Scientist: What surface does this 76-residue minibinder cover on its target, the bacterial twitching motility protein PilT?

Target: MISCAVHGKMTVLLNPFLPKSEISDIRTSPVRYFLMRHLDTCIVIAYLNGNKAIAEKLKSHLPDIAINSLVLGELLYGARASARSSENPERLKKFVNIVDIADYDEKSADAYSKIRLSLRQTGRPIGETDMLIASVAIADNAILVTDNTKQFENIENLMLENWLRE

Starting binder: MSEDAKKLVDLIFELNRKYGPPPSNKIVPPDEYSDGLKRIASAKTVKEKVELAKEVLKELDEKHDKEFNKIMGLDN

Predicted complex (target, then binder):
Amino acid sequence: MISCAVHGKMTVLLNPFLPKSEISDIRTSPVRYFLMRHLDTCIVIAYLNGNKAIAEKLKSHLPDIAINSLVLGELLYGARASARSSENPERLKKFVNIVDIADYDEKSADAYSKIRLSLRQTGRPIGETDMLIASVAIADNAILVTDNTKQFENIENLMLENWLRE
Amino acid sequence: MSEDAKKLVDLIFELNRKYGPPPSNKIVPPDEYSDGLKRIASAKTVKEKVELAKEVLKELDEKHDKEFNKIMGLDN
Repeated sequence: MISCAVHGKMTVLLNPFLPKSEISDIRTSPVRYFLMRHLDTCIVIAYLNGNKAIAEKLKSHLPDIAINSLVLGELLYGARASARSSENPERLKKFVNIVDIADYDEKSADAYSKIRLSLRQTGRPIGETDMLIASVAIADNAILVTDNTKQFENIENLMLENWLRE
Repeated sequence: MSEDAKKLVDLIFELNRKYGPPPSNKIVPPDEYSDGLKRIASAKTVKEKVELAKEVLKELDEKHDKEFNKIMGLDN
């Protein structure tokens, strides 16, 4: 879906590098897809606590990393609720400055209503915040990165990764 | 399409995804991306452009890693 939107842009990008005959062939070539990844709160906390494997994964996937505004709220609350010598306020600020923020919007609301109905019908409720987090990821066609994959596994059309486990 | 042309397409696409216009890399300045593309375009053959594109991508990846480590406190 997104690949069709970038096809003409890729042709224009390649004009200074390839002969025209090679450029015309590109219309028949598959366009590669690069998915955004939304990090759940547990993944960001692991990074802030010094997990180097998470830091390397964050580095390797930039700029295609976001957190949603609900996760941001949880992180900001955690920073405010900690002891006066807050452990990671500067690190959280730096992290937020290098990732995208994914907002809850009309597409998220549409996804949320479908998720909530489906989970009610199958008798597999999850927490309200988790449904909202999943909704933003689905609306963005993103992979949700979380240690709680079992919490999310029954949500249709949600792509999951766990950076804390294989 | 020639094998070198296919390689170049993949390399240019990767450069654009990582360091090109929005959604832009927030760590490596856009001037570095623009200068890298000028270097690749200056080569005369597709094969030479492939080798320069590999070089440019490696240089930008190294700068990205170095600056990321500084910003995130991994290099202290």

Colleague: Mostly helices and loops, with hydrophobic patches around target Phe17 and Ile98 and charged residues nearby. All structures and binding outcomes here are computed, not measured. Each round mutates the template, the best binder so far.

Scientist: Which way does D10A+R17K+K44D move binding?

Colleague: Downward, in the prediction. Binder Asp10 and Arg17 form salt bridges with target Arg32 and Asp64, while position 44 has no stable partner. Alanine cannot keep its bridge, but the variant has no reliable pose to confirm a cause.

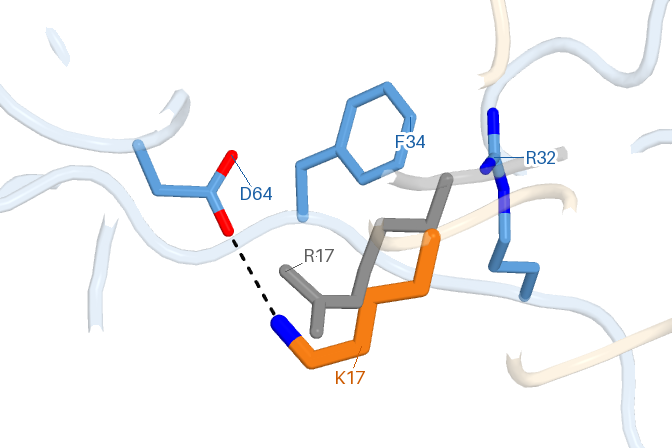
R17K near target Arg32, Phe34 and Asp64, with the old side chain gray, the new one orange and target residues blue. Dashes in these pictures mark polar contacts in a single prediction; the description keeps to bonds found in a majority of the models.

Scientist: Does F13H+R17E+N25E increase binding, decrease it or leave it unchanged?

Colleague: A decrease is predicted, with the pose uncertain. Binder Phe13 loses hydrophobic character beside target Met10, and Glu17 could repel target Asp64. Binder Asn25 makes little contact to begin with.

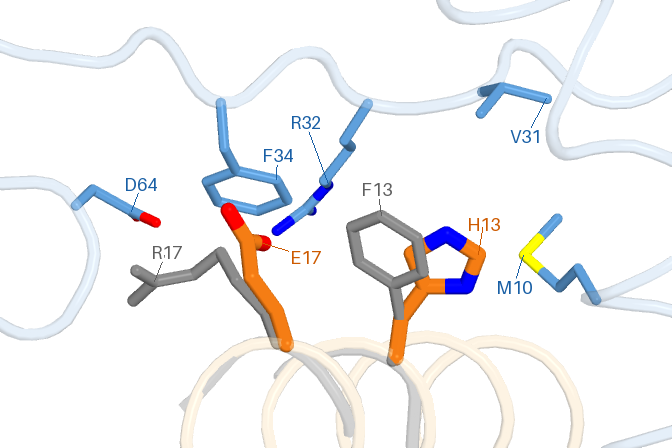
R17E and F13H laid onto the earlier pose, near target Met10, Arg32 and Asp64.

Scientist: Would E14Q+K18R bind more weakly or more strongly?

Colleague: Probably neither; the predictions are roughly equal, so the template stays. Binder Gln14 reaches target Arg32, while Arg18, like the lysine, only grazes target Pro63.

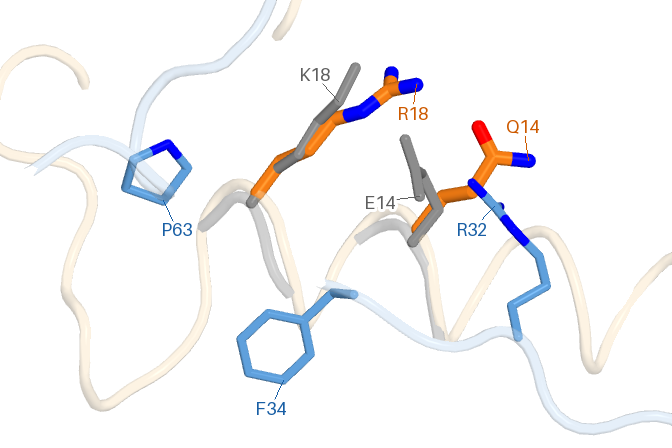
E14Q and K18R near target Arg32, Phe34 and Pro63.

Scientist: Is K26W+H64Y a stronger or weaker binder?

Colleague: Weaker, by prediction, and hard to place. Binder Lys26 bonds to target Asp100 and the Val99 backbone, and tryptophan lacks its charge. Binder position 64, beside target Leu62, changes too, so blame is unsettled.

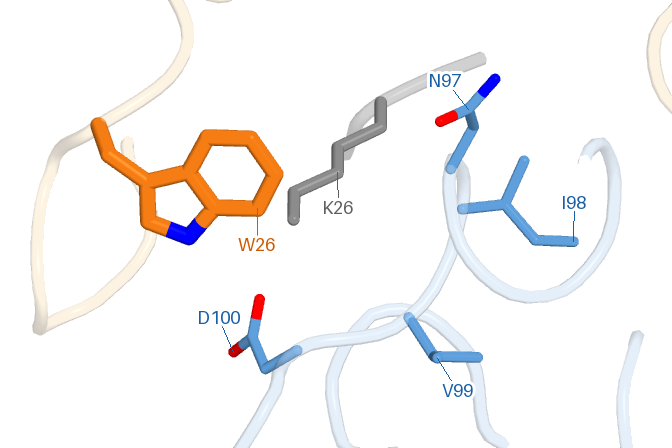
K26W laid onto the earlier pose, near target Ile98, Val99 and Asp100.

Scientist: What direction does S2R+P23A take?

Colleague: Predicted binding deteriorates. Binder Ser2 hydrogen-bonds to target Glu22, and Pro23 may stiffen its loop near target Asp100. Either could matter, but the variant's pose is too uncertain to tell.

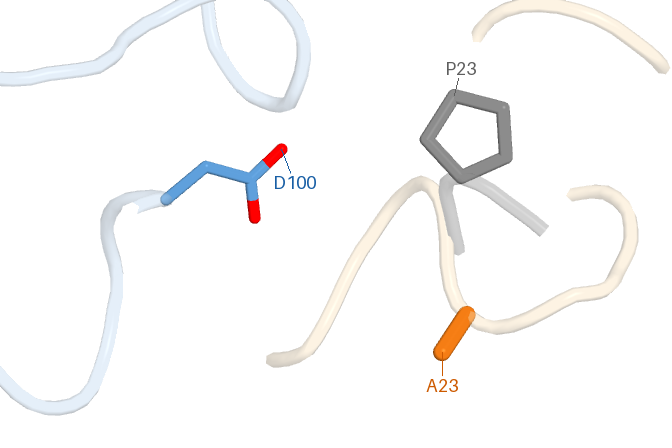
P23A laid onto the earlier pose, near target Asp100.

Scientist: How would you classify H64Y+N76D?

Colleague: As a predicted increase, and it becomes the template. Binder Tyr64 keeps histidine's hydrogen bond to the target Lys59 backbone and lies against both Lys59 and Leu62. The binder's previously unengaged end gains a salt bridge from Asp76 to target Lys52. Either may help, and K26W now looks the likelier earlier culprit.

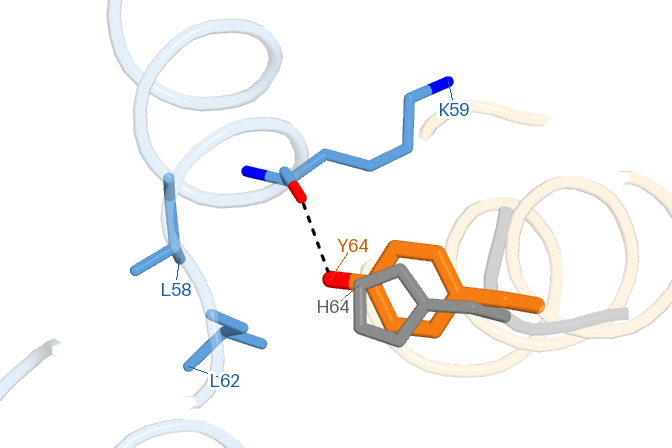
H64Y near target Leu58, Lys59 and Leu62.

Scientist: Would M1A+Y64E be weaker or stronger?

Colleague: Weaker, most likely, with no dependable modelled pose. Alanine shortens binder Met1's reach toward target Ile26, and glutamate replaces the ring against target Leu62. Both plausibly sacrifice hydrophobic contact.

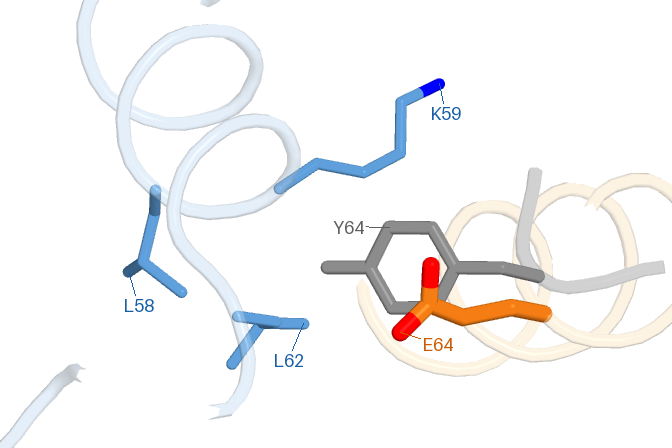
Y64E near target Leu58, Lys59 and Leu62.

Scientist: Is L8M+K49Y stronger or weaker than the template?

Colleague: It is predicted to be weaker. Binder Leu8 and Lys49 both touch target Phe17. The replacements might fit poorly around that ring, though no trustworthy pose shows it.

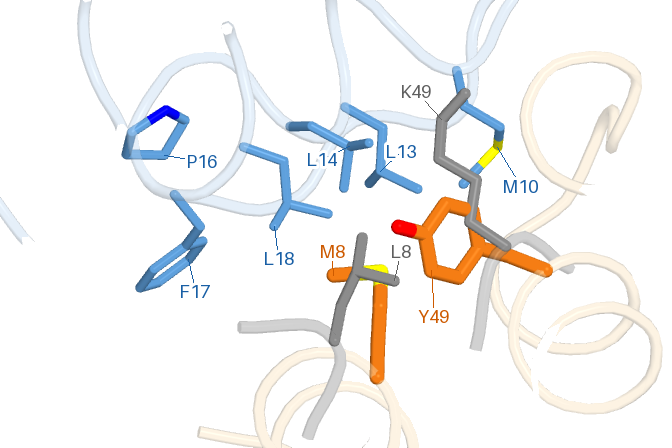
K49Y and L8M near target Leu14, Phe17 and Leu18.

Scientist: Which way does binding go with K7E+V9I?

Colleague: Upward in the model, so both carry forward. In the binder's first helix, the larger Ile9 keeps valine's contact with target Leu14 and trades Ile26 for Leu18, perhaps filling that hydrophobic patch better. Binder position 7 has no stable partner either way, but neither mutation is isolated.

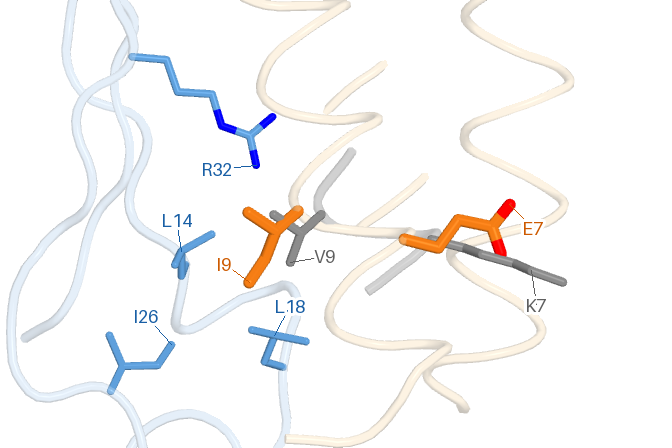
V9I and K7E near target Leu14, Leu18, Ile26 and Arg32.

Scientist: Increased, decreased or unchanged for L8E+R17E+P23I?

Colleague: Sharply decreased in the prediction, with no settled pose. Binder Glu8 would put charge against target Phe17, and Glu17 again reverses the charge facing target Asp64. Binder Pro23, which touches target Asp100, also goes.

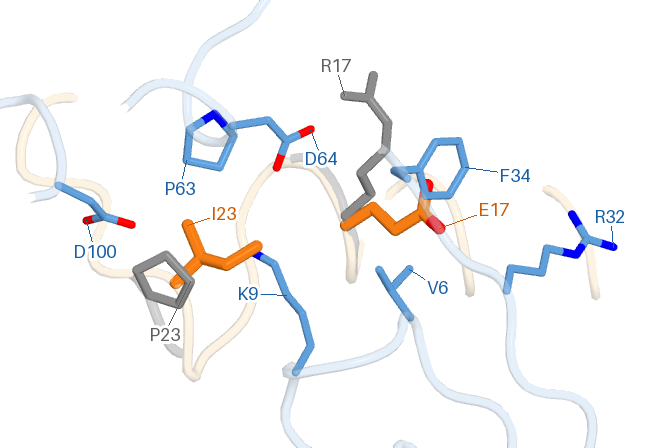
R17E and P23I laid onto the earlier pose, near target Lys9, Asp64 and Asp100.

Scientist: Would N25S+Y64W+N69Y weaken or strengthen binding?

Colleague: Probably neither; it is modelled about level, and the template stays. Binder Trp64 preserves tyrosine's contacts, and Tyr69 exchanges a hydrogen bond to target Lys59 for one to Glu56. Binder Ser25 gives up only a faint contact.

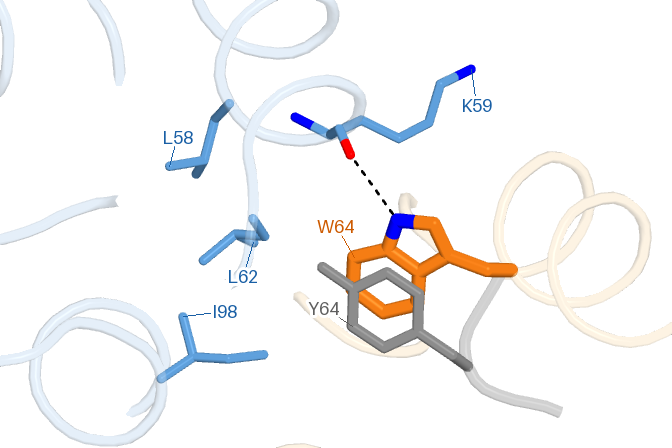
Y64W near target Leu58, Lys59, Leu62 and Ile98.

Scientist: Is S24F+D65V stronger or weaker?

Colleague: Far weaker, by prediction, and its placement is unclear. Valine cannot keep binder Asp65's salt bridge to target Lys59. Binder Ser24 has no stable partner, so the contacts cannot explain any cost of phenylalanine there.

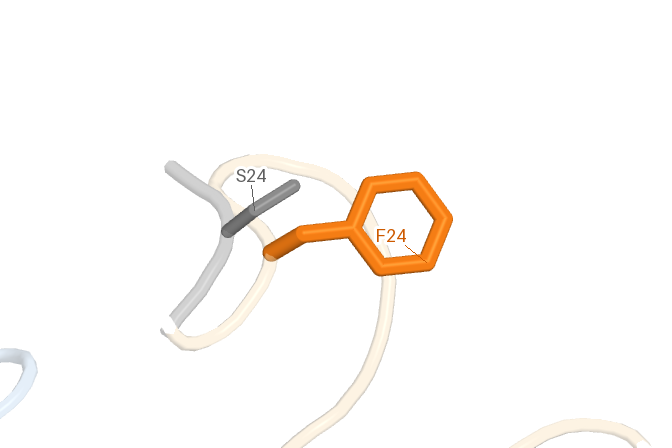
S24F, with no target residue close enough to draw.

Scientist: What direction does E14Q+D65V take?

Colleague: Predicted binding falls. Binder Val65 only brushes target Lys59, and position 14 remains unengaged. The lost salt bridge is a plausible cost in this pose.

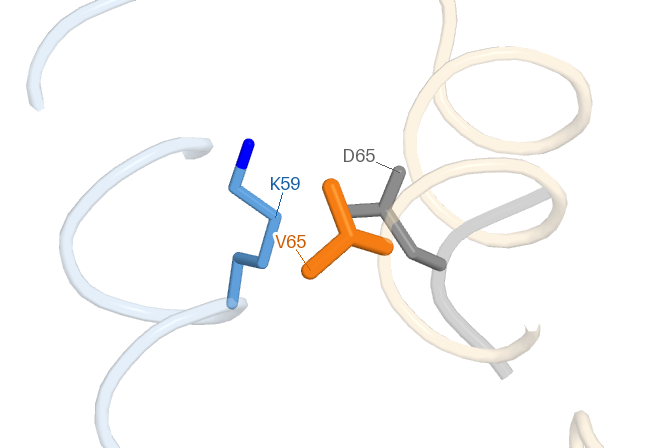
D65V near target Lys59.

Scientist: How do you classify K18R+T45S+D65V?

Colleague: As a large predicted increase, and all three join the template. The pose shifts. Binder Arg18, where lysine only skimmed target Pro63, meets target Phe34 and forms a salt bridge with Asp64, despite the nearby positive Arg32. Binder Val65 exchanges the salt bridge for hydrophobic contact with target Leu62 and Pro63, while Ser45 stays unengaged. Neither K18R nor D65V brings a gain in its earlier combinations, so the benefit may depend on the new arrangement.

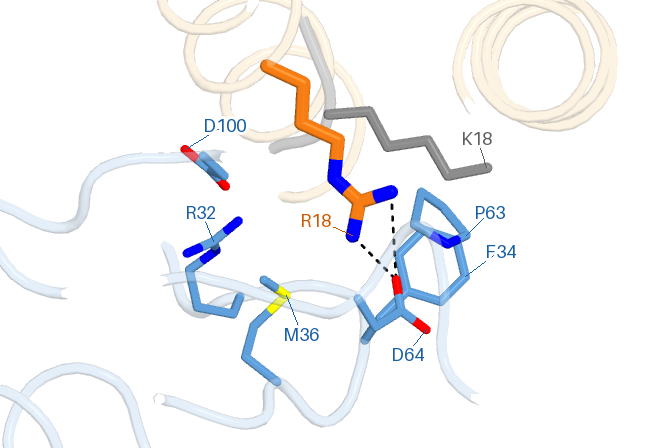
K18R near target Arg32, Phe34, Pro63 and Asp64.

Scientist: Would F13L+S24F be weaker or stronger?

Colleague: Much weaker, the model suggests, and the pose moves again. Binder Phe13 sits among target Met10, Leu13, Leu14 and Pro30, whereas leucine lands by Ile23 and Arg27. Binder position 24 loses its hydrogen bond to target Asp100 and meets Phe17 instead. Either lost anchor could be responsible.

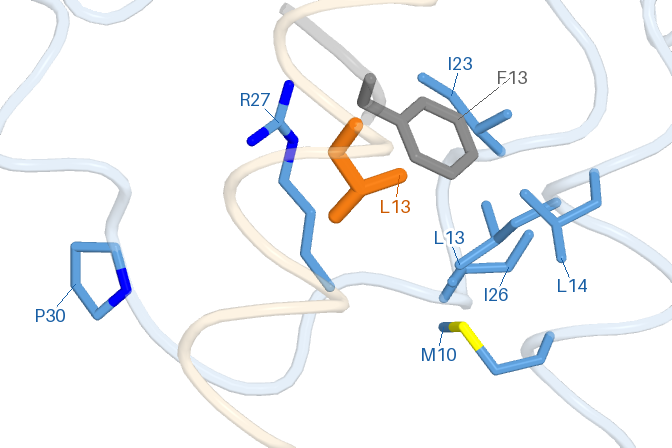
F13L near target Met10, Leu14, Ile23, Arg27 and Pro30.

Scientist: Is E14Q+N16Q+N25P a stronger or weaker binder?

Colleague: Weaker, in the prediction. In this template, binder Glu14 forms a salt bridge with target Arg32 and a hydrogen bond to the Tyr33 backbone, and glutamine loses both. Binder Gln16 still touches target Leu13, but Pro25 loses target Ile98.

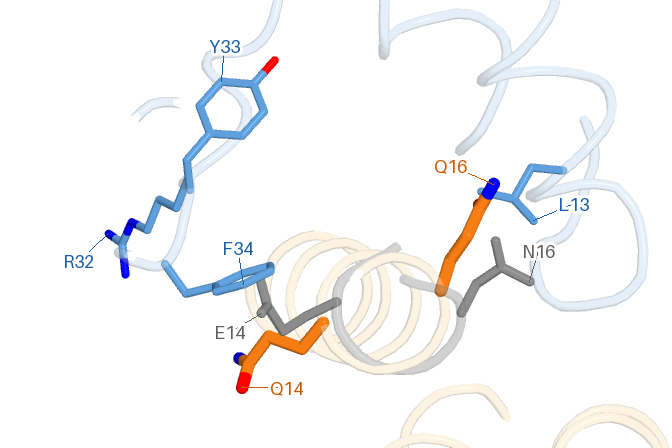
E14Q and N16Q near target Leu13, Arg32, Tyr33 and Phe34.

Scientist: Which way does E14Q+N25Y go?

Colleague: Downward, as computed. Binder Tyr25 retains contact with target Ile98, while Gln14 again loses those bonds. This points to the glutamate's charge, which seems dispensable in the earlier pose, where it has no partner.

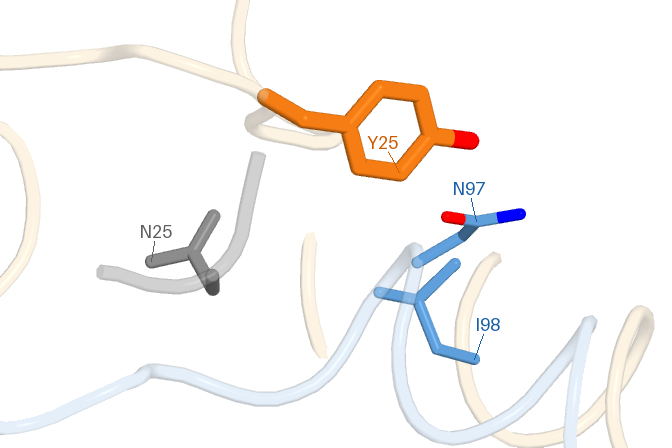
N25Y near target Asn97 and Ile98, with the old binder laid onto the new pose.

Scientist: Increased, decreased or unchanged for A5S+D10A?

Colleague: Essentially unchanged in the prediction, so the template stays. Binder Ser5 gains a hydrogen bond to target Glu22, while Ala10 loses one to the target Val31 backbone. The two may offset each other.

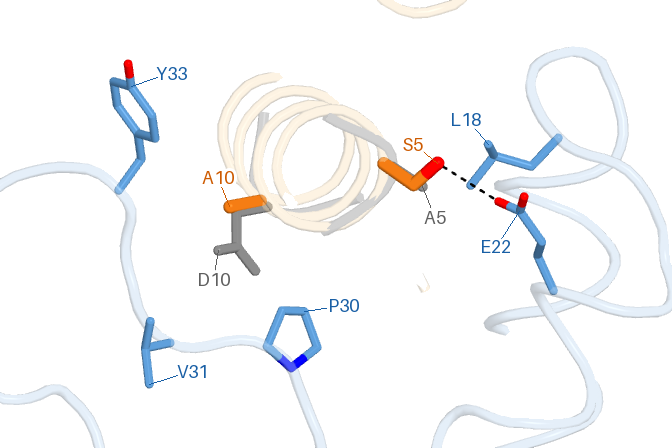
D10A and A5S near target Glu22, Pro30, Val31 and Tyr33.

Scientist: Which design is best overall?

Colleague: The one carrying K7E+V9I+K18R+T45S+H64Y+D65V+N76D, predicted to bind far better than the start, with a confidently modelled interface.

Final binder: MSEDAKELIDLIFELNRRYGPPPSNKIVPPDEYSDGLKRIASAKSVKEKVELAKEVLKELDEKYVKEFNKIMGLDD

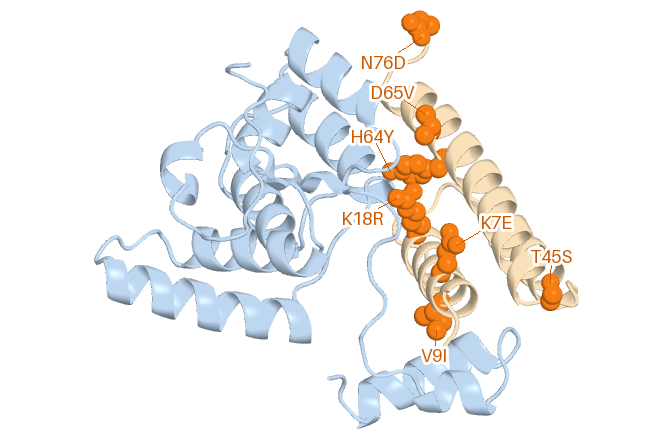
The final complex, with the target pale blue, the binder pale orange and side chains that differ from the start as orange spheres.

Scientist: What does this target want from a binder?

Colleague: The predictions favor hydrophobic side chains on both patches. Binder Leu8, Ile9, Ile12 and Phe13 cover the area around target Leu14, Phe17 and Leu18. An aromatic at binder position 64, with Val65, Phe68 and Met72, covers target Leu62, Pro63, Phe95 and Ile98.

They also favor matched polar partners: binder Glu14 with target Arg32, binder Arg18 with target Asp64, binder Ser24 with target Asp100, and binder Asp76 with target Lys59. They argue against acids at binder positions 8, 17 and 64, replacing Phe13, bulk at 24, and neutralizing Glu14 once it is paired. Each of these comes from combined mutations, and a side chain's predicted value can change with the pose.